# Fitting a helical minibinder to tail completion protein gp17

How do you grip a surface that is part grease and part bare backbone? This site on gp17, a tail completion protein from Alphaproteobacteria, mixes hydrophobic side chains and scattered charges across strands and glycine-rich loops. A binder must cover nonpolar surface while compensating any polar groups it takes away from water.

Target sequence: MNSEQGAAGALVSALVTVLREVAGLSQVSDGIPLQAGDAAAVIEAGPETDWGFKGGEGAEVRVAILVTCGGETPARARLLVERTRAAVATIGPDLAGWTLVGLTMLRSRVVREAGPKWIAVVEYRARMMRATVLG

Starting 90-residue minibinder: SNAIDKAADEQFDVILKDIKKKLGSLSKKAKKKVKELRKQAKENLKKLKKSKDEEERGSIVFNLIRIFIELLRAIGVNLNKYRKYFEAVS

Structure prediction before any mutation:
């Protein structure tokens, strides 16, 4: 019996797939990796809440994409954020048994980490509806 | 709210325009499915405008989203074209 993939899992899998195609990102991971390389993206699934109603299953998923890279200025981080946002805009609509109904960027910011490193945090809210078999 | 009702009406109007563009290329089976789904959309839009209960309105909107998804798939239109509309109603 095949396991059903939850909404958050389906979303993260799709994000990993598209973010691995982003020029300038050398590493994409689901969650914080043991060793982060330069120009890496980390996907952190946040809260999942029920969005279902009579007649169907729905979910709202919060997700953060953390992009880290080196540089004396935030210019490289900003470029990678724009590429990340462009890639994220392409996901779906079919996500492993779910339909991506909406995907809203909640916030995006770039801050300096210790040394010559920058971290960008891009947060999204996804609304997803369980796919049904349609005859 | 009136904003959601207006957004749902707008989405349906744009979907109807895409249906008209695609109608000649649809199979007999697809045309029949589109006709039924359009009827269901109109019924749910009427219910939404009359409904004042928030839980009932949520259910009607969820059904409309499902119907709109089915309409777009029946006519071969990528759902991502409508992402902004879905966000406005959801």
């Amino acid at each position: 019996m095949n396991s059903e993939q939850g909404a958050a899992g389906a979303l993260v899998s799709a994000l990993v797939t598209v973010l691995r195609e982003v020029a300038g990102l050398s590493q994409v991971s689901d969650g914080i990796p043991l060793q982060a390389g330069d120009a890496a993206a980390v996907i952190e699934a946040g809260p999942e809440t029920d969005w279902g109603f009579k007649g169907g299953e729905g979910a709202e998923v919060r997700v953060a994409i953390l992009v880290t890279c080196g540089g004396e200025t935030p210019a490289r981080a900003r470029l990678l954020v724009e590429r990340t946002r462009a890639a994220v805009a392409t996901i779906g609509p079919d996500l492993a048994g779910w339909t991506l109904v909406g995907l809203t960027m909640l916030r995006s910011r770039v801050v300096r980490e210790a040394g010559p490193k920058w971290i960008a945090v891009v947060e999204y809210r996804a609304r997803m509806m369980r796919a049904t078999v349609l005859g | 709210s009136n904003a959601i009702d207006k957004a749902a009406d707008e989405q349906f109007d744009v979907i109807l325009k895409d249906i008209k563009k695609k109608l000649g290329s649809l199979s007999k089976k697809a045309k029949k499915k589109v006709k039924e789904l359009r009827k269901q959309a109109k019924e749910n839009l009427k219910k939404l405008k009359k409904s004042k209960d928030e839980e009932e309105r949520g259910s009607i909107v969820f059904n409309l989203i499902r119907i709109f998804i089915e309409l777009l798939r029946a006519i071969g239109v990528n759902l991502n074209k409508y992402r902004k509309y879905f966000e406005a109603v959801s």

Every structure and effect here comes from comparing computed interfaces, not from measurement.

At the start, binder helix 3 lays Phe62 and Ile65 against the target's Trp51 and Met129, while helix 4 runs past the target's Pro93 and Val101. Each round edits the current lead, the best design so far, and is compared with it.

## Round 1: K33Y, N78W, R83I and S90Q

These edits are strongly disfavored by the calculation. In the lead, Arg83 on helix 4 hydrogen-bonds to the backbone of target Ala89 and Ile91, and the terminal Ser90 meets target Trp51 and Arg127. Binder Lys33 and Asn78 only graze the surface.

Isoleucine cannot replace arginine's hydrogen bonds, which may matter, but the variant has no reliable placement from which to assign blame.

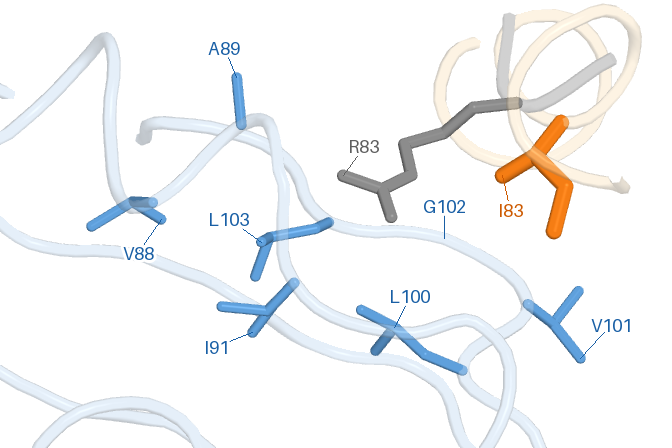
R83I near target Ala89, Ile91 and Val101, with the old side chain in gray, the new one in orange and target residues in blue. Here and below, any dashes link polar atoms that lie close in one sampled model; the description keeps to bonds found in a majority of the models.

## Round 2: Q11L and G58E

The calculation favors this pair, and both edits are carried forward. Binder position 11, on helix 1, makes no lasting target contact in either form, and position 58, on helix 3, merely goes from brushing target Phe53 to brushing Gly52.

Elsewhere, binder Arg66 gains packing against target Val133, and binder Glu70 bonds to the backbone of target Gly135. Replacing a flexible glycine may steady the helix, but the direct contacts do not explain the gain.

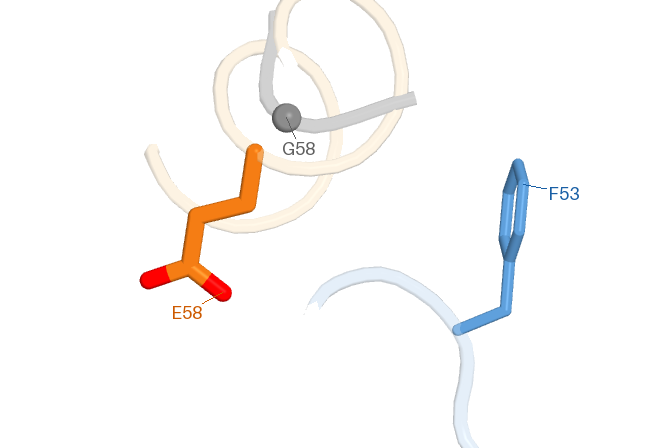
G58E on the binder, shown with target Phe53.

## Round 3: N63V, L79I, N80F and R83W

This set is heavily disfavored. Binder Asn63 is peripheral, but Leu79 and Asn80 rest on target Pro93, and Asn80 and Arg83 hydrogen-bond to the neighboring target backbone. The variant cannot be placed with confidence. Bulky rings plausibly make poor substitutes for polar groups fitted to a loop's backbone.

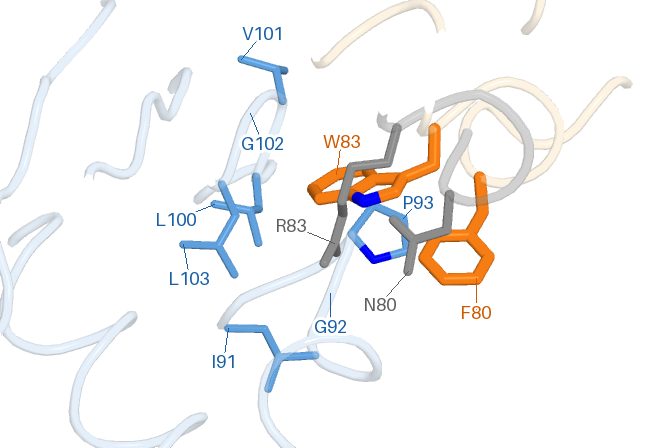
R83W and N80F beside target Ile91, Gly92 and Pro93.

## Round 4: R66F and I69V

The two helix 3 edits are disfavored by a wide margin. Binder Arg66 lies against target Met129, Val133 and Leu134; phenylalanine keeps only Leu134 and adds Ala131. At binder position 69, valine trades packing on target Leu134 for glancing contacts nearby.

Binder Ser59, Glu70 and Arg73 lose contacts too, suggesting that a rigid ring and a shorter neighbor together seat the helix less well.

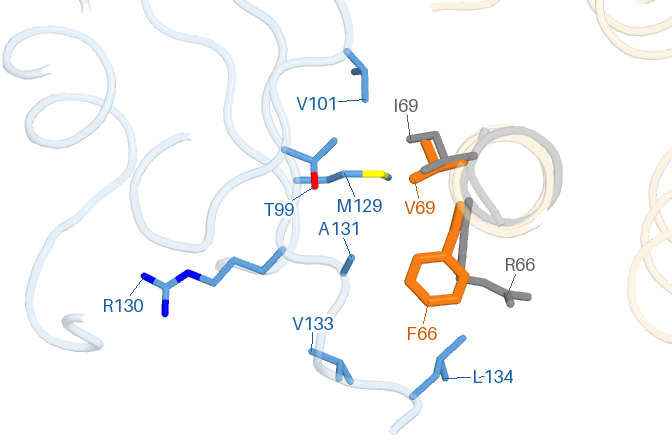
R66F and I69V among target Met129, Ala131, Val133 and Leu134.

## Round 5: F62H, R66Y, L79V and R83L

The calculation strongly disfavors this combination and finds no dependable binding arrangement. Binder Phe62 normally nestles among target Trp51, Phe53 and Met129, where the smaller, more polar histidine probably fits less well. The other edits alter the binder's packing against target Met129 and Pro93 and remove Arg83's backbone bonds, so no single cause stands out.

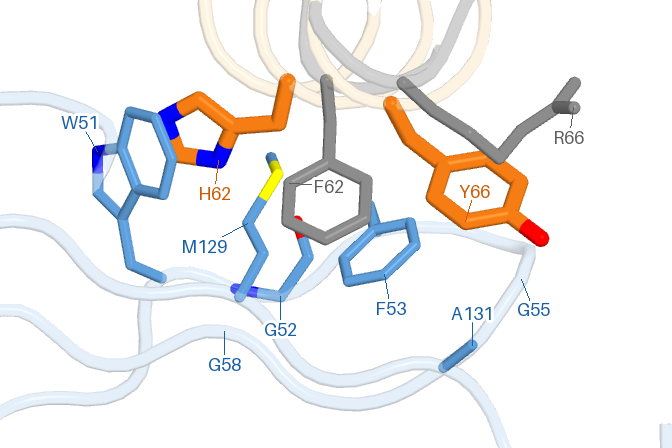
F62H and R66Y with target Trp51, Phe53 and Met129.

## Round 6: F62E, R66Y, I69R and L79P

Together these edits are sharply disfavored, and the binder's position becomes uncertain. Charges replace Phe62 and Ile69, which cover hydrophobic target residues such as Trp51 and Leu134, and a ring replaces the flexible Arg66. Proline, lacking a backbone NH, may also distort helix 4 where it meets target Pro93.

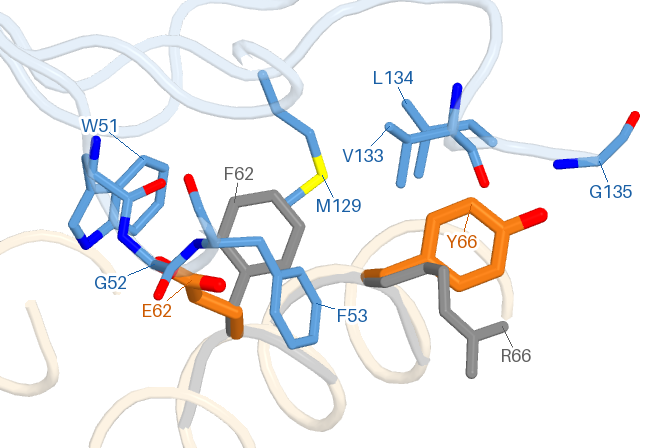
F62E and R66Y alongside target Trp51, Phe53, Met129 and Leu134.

## Round 7: N63L and F86L

This pair is disfavored by the calculation. Binder Phe86, on helix 4, sits against target Val101, which the smaller leucine scarcely reaches. Leu63 loses asparagine's faint touch on target Phe53, and binder Ile69 and Glu70 lose contacts with the target's tail. Thinner cover over Val101 is a reasonable explanation, though it is not tested alone.

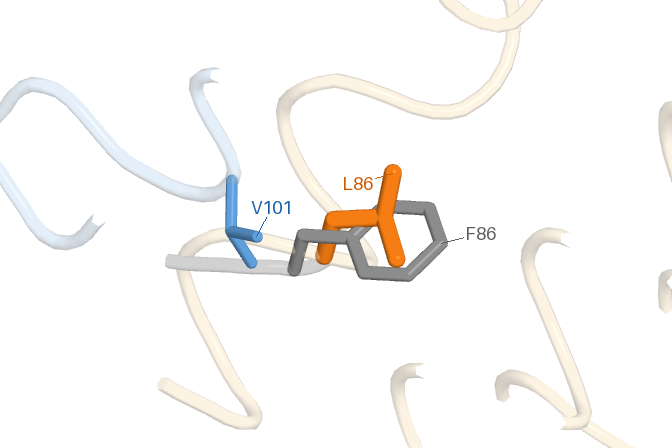
F86L next to target Val101.

## Round 8: E55D and R83N

The calculation disfavors these two shortenings. Binder Glu55, on helix 3, forms a salt bridge with target Lys54, and Arg83 reaches the backbone of target Ala89 and Ile91. Neither replacement holds a steady contact, and binder Glu87 also loses its bond to target Leu103. Polarity without reach appears insufficient.

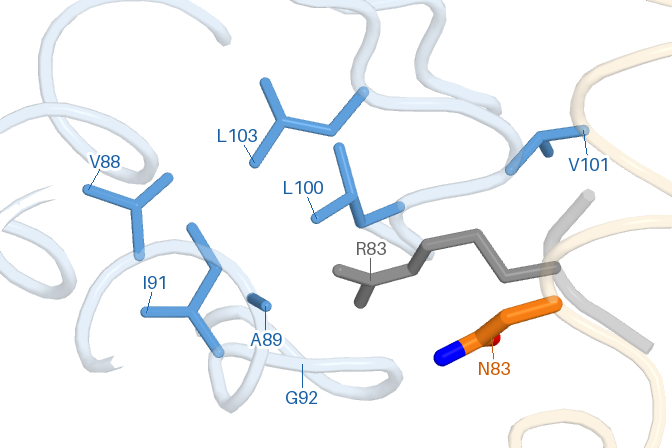
R83N with target Ala89, Ile91 and Leu103.

## Round 9: E55L, N63E, I65V and I69M

The result is essentially neutral, so the lead stays. Leu55 gives up the salt bridge to target Lys54, Glu63 finds no stable partner, and Val65 loses target Trp51 while keeping Val101 and Met129.

In return, the longer Met69 adds target Thr99 and Val101, and binder Glu58 engages target Trp51 and Arg127. The gains and losses may simply cancel.

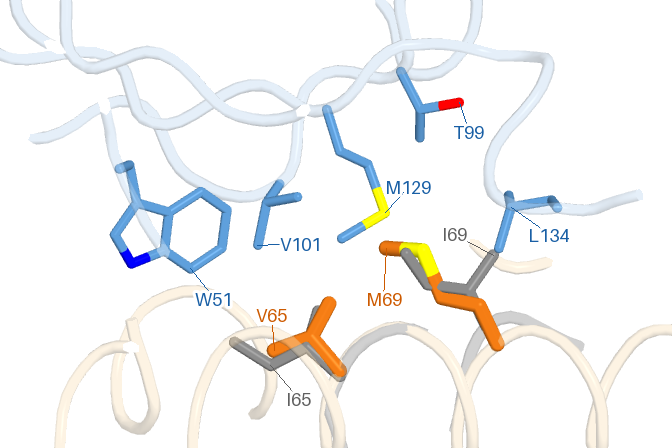
I69M and I65V against target Trp51, Thr99, Val101, Met129 and Leu134.

## Round 10: N63H, R66Q, I69V and S90Q

This set is favored by the calculation, and all four edits join the current lead. Gln66 retains packing on target Met129 and hydrogen-bonds to the backbone of target Gly55. Gln90 leaves target Arg127 to lie against Trp51 and bond to the Val101 backbone. Val69 settles on target Thr99, while His63 has no persistent contact.

Glutamine's flexible arm and neutral amide suit exposed backbone, which may explain the gain, although no edit is isolated. I69V also appeared in round 4, so its companions evidently matter.

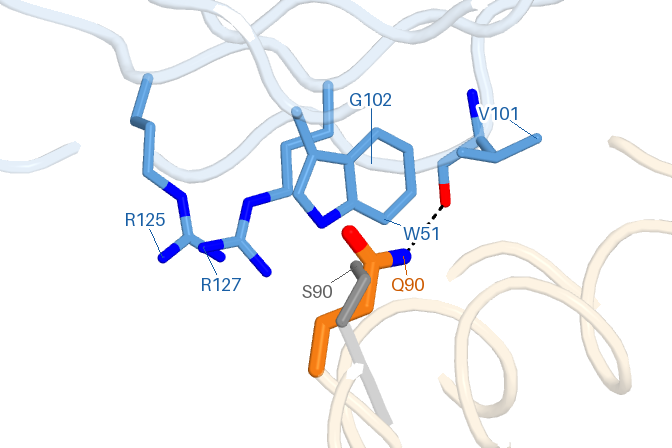
S90Q amid target Trp51, Val101 and Arg127.

## Round 11: L37I, E58Q, I65T and E87S

These edits are disfavored. Thr65 keeps target Val101 and Met129 but loses Trp51, and Gln58 lets go of target Phe53. On helix 2, Ile37 drops a marginal contact with target Leu134, whereas Ser87 preserves the bond to target Leu103. Reduced cover of the target's aromatic rings is a likely cost.

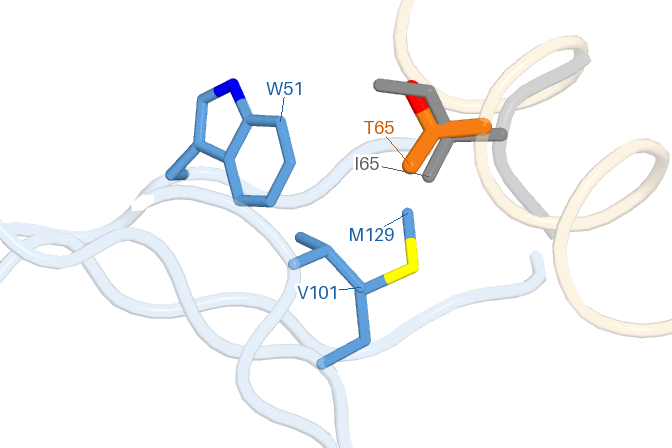
I65T with target Trp51, Val101 and Met129.

## Round 12: V69I, E70L, N78H and Q90E

The calculation strongly disfavors this group. Glu90 exchanges target Trp51 and the Val101 backbone for salt bridges with Arg125 and Arg127. Ile69 shifts from target Thr99 to Leu134, binder Arg73 loses its bond to that threonine, and Leu70 and His78 keep their predecessors' partners.

New salt bridges look attractive, but they may not repay the cost of stripping water from charges and abandoning other contacts.

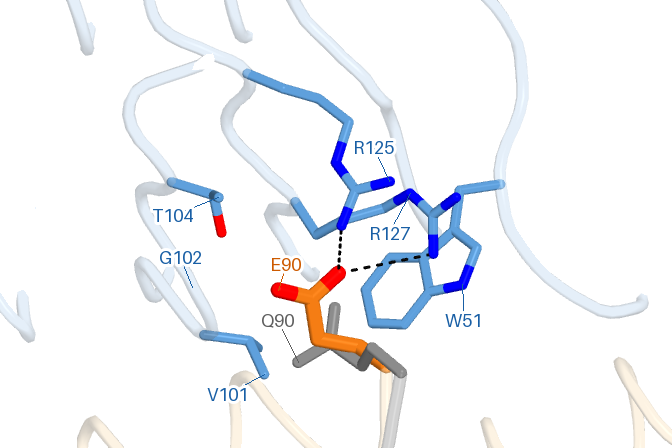
Q90E near target Trp51, Val101, Arg125 and Arg127.

## Round 13: L79W and E87H

This helix 4 pair is heavily disfavored. Trp79 keeps target Pro93 and Thr99 and adds Leu100 and Val101, while His87 bonds to target Thr104 instead of the Leu103 backbone.

Meanwhile, binder Asn80 loses its hydrogen bonds to target Ile91 and Gly92. The large indole may gain packing at the price of propping its neighbor away from the loop.

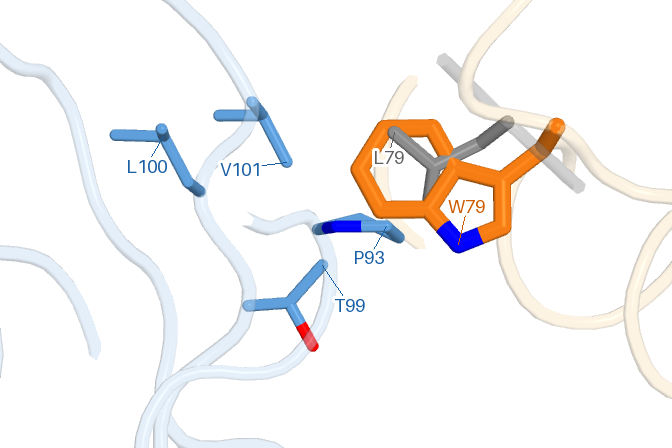
L79W beside target Pro93, Thr99, Leu100 and Val101.

## Round 14: F62E and R83K

The calculation disfavors these edits, and the binder shifts on the target. Glu62 stays with target Trp51 and pairs with Arg127, but gives up phenylalanine's contacts with Phe53, Met129 and the nearby glycines. Lys83 bonds to target Ala89 but not Ile91, perhaps because its compact amine cannot span the backbone as arginine's broad tip does.

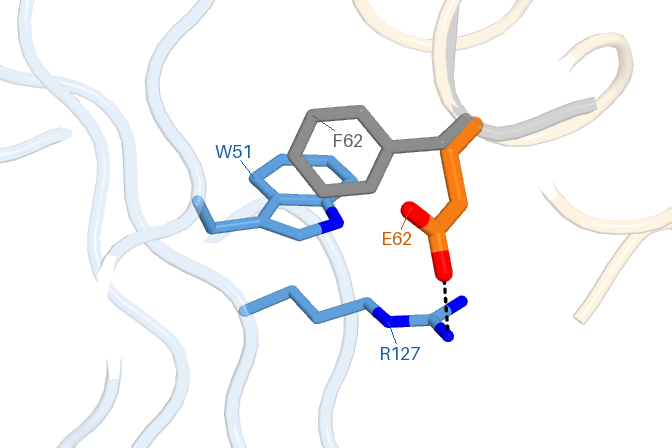
F62E with target Trp51 and Arg127.

## Round 15: S59I, Q66M, N80W and Q90E

This combination is disfavored by a large margin, leaving no trustworthy picture of the complex. In the lead, Ser59 touches target Phe53, and Gln66, Asn80 and Gln90 all hydrogen-bond to target backbone. Removing those amides together plausibly loosens anchors across the interface.

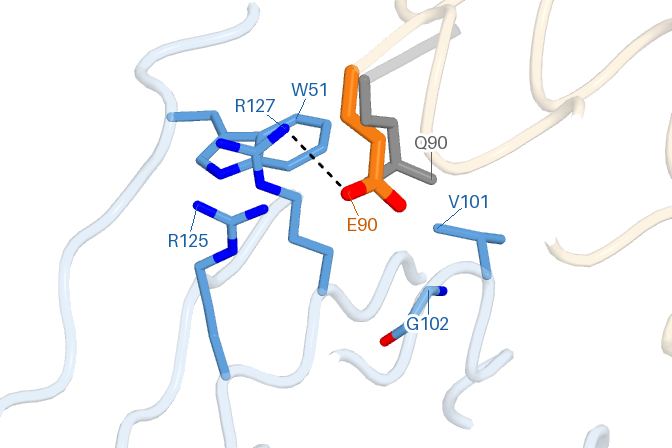
Q90E shown with target Trp51, Val101, Gly102 and Arg127.

## Round 16: N80M and Q90L

These hydrophobic replacements are disfavored. Met80 still lies on target Pro93 but forfeits the bonds to Ile91 and Gly92. Leu90 contacts target Trp51, Val101 and Arg127, and its main chain bonds to Arg125, yet the bond to Val101 is gone. Nonpolar contact does not seem to make up for the amides.

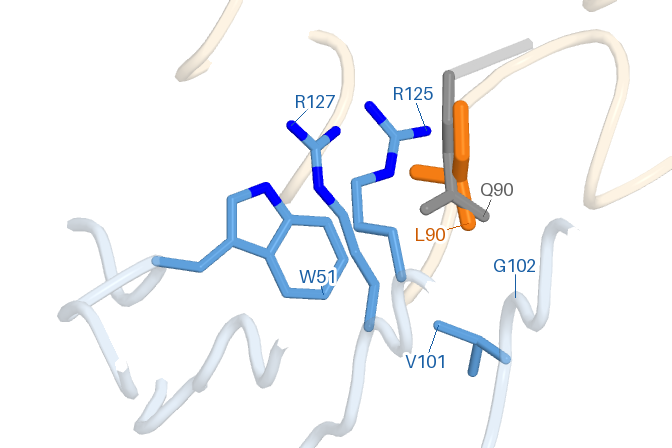
Q90L among target Trp51, Val101, Arg125 and Arg127.

## Round 17: Q40L, E58I, Q66Y and L79P

The calculation sharply disfavors this set and cannot settle on a placement. Gln40, on helix 2, has no regular target partner. Likelier causes are the loss of Gln66's amide beside target Gly55, a proline where Leu79 covers target Pro93 and Thr99, or a branched isoleucine next to target Phe53.

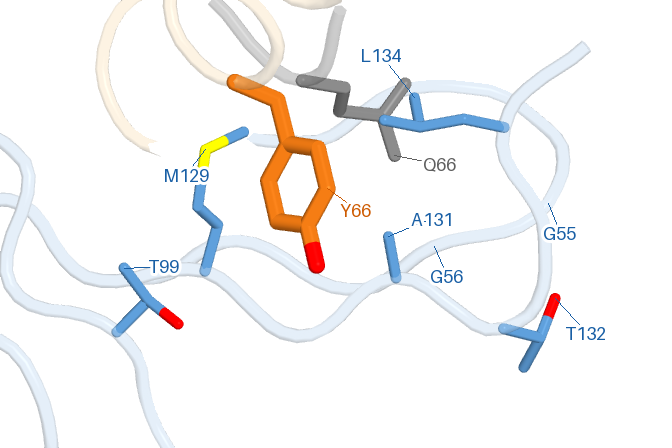
Q66Y near target Gly55, Met129 and Thr132.

## Round 18: E58Y, F62I, L79V and R83M

These edits are strongly disfavored. Ile62 keeps target Trp51 and Phe53 but no longer reaches Met129, and Val79 loses target Thr99. Met83 rests on target Val101 in place of arginine's backbone bonds. Tyr58 moves from target Phe53 to a hydrogen bond and packing with Trp51, apparently too little compensation.

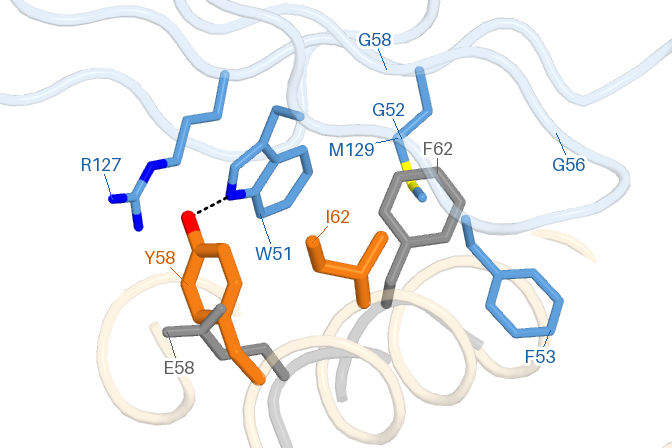
F62I and E58Y with target Trp51, Phe53 and Met129.

## The resulting design

The best design comes from round 10 and carries Q11L, G58E, N63H, R66Q, I69V and S90Q. The calculation strongly favors it over the start, and its predicted interface is confident.

Final sequence: SNAIDKAADELFDVILKDIKKKLGSLSKKAKKKVKELRKQAKENLKKLKKSKDEEERESIVFHLIQIFVELLRAIGVNLNKYRKYFEAVQ

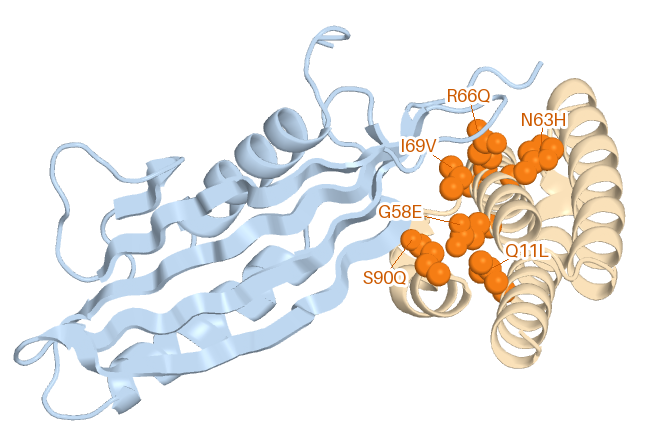
The whole final complex, with the target pale blue, the binder pale orange and side chains that differ from the start as orange spheres.

## What gp17 wants from a binder

The predictions favor a hydrophobic center: binder Phe62 and Ile65 on the target patch formed by Trp51, Phe53, Val101 and Met129. They also favor a medium-sized Leu79 over target Pro93 and Thr99, and keeping Phe86. Binder position 69 accepts several nonpolar side chains, depending on its neighbors.

Around that center, they favor polar side chains that reach the target's backbone: binder Gln66 to Gly55, Asn80 to Ile91 and Gly92, Arg83 to Ala89 and Ile91, Glu87 to Leu103, and Gln90 to Val101. Binder Arg73 adds a salt bridge with target Asp94.

Every variant that replaces binder Phe62, Leu79, Asn80 or Arg83 is disfavored, as is every one with an aromatic ring at 66 or glutamate at 90. These edits all come in groups, so each preference is an inference. Overall, the predictions argue against trading hydrogen bonds with this target's backbone for extra bulk or new salt bridges.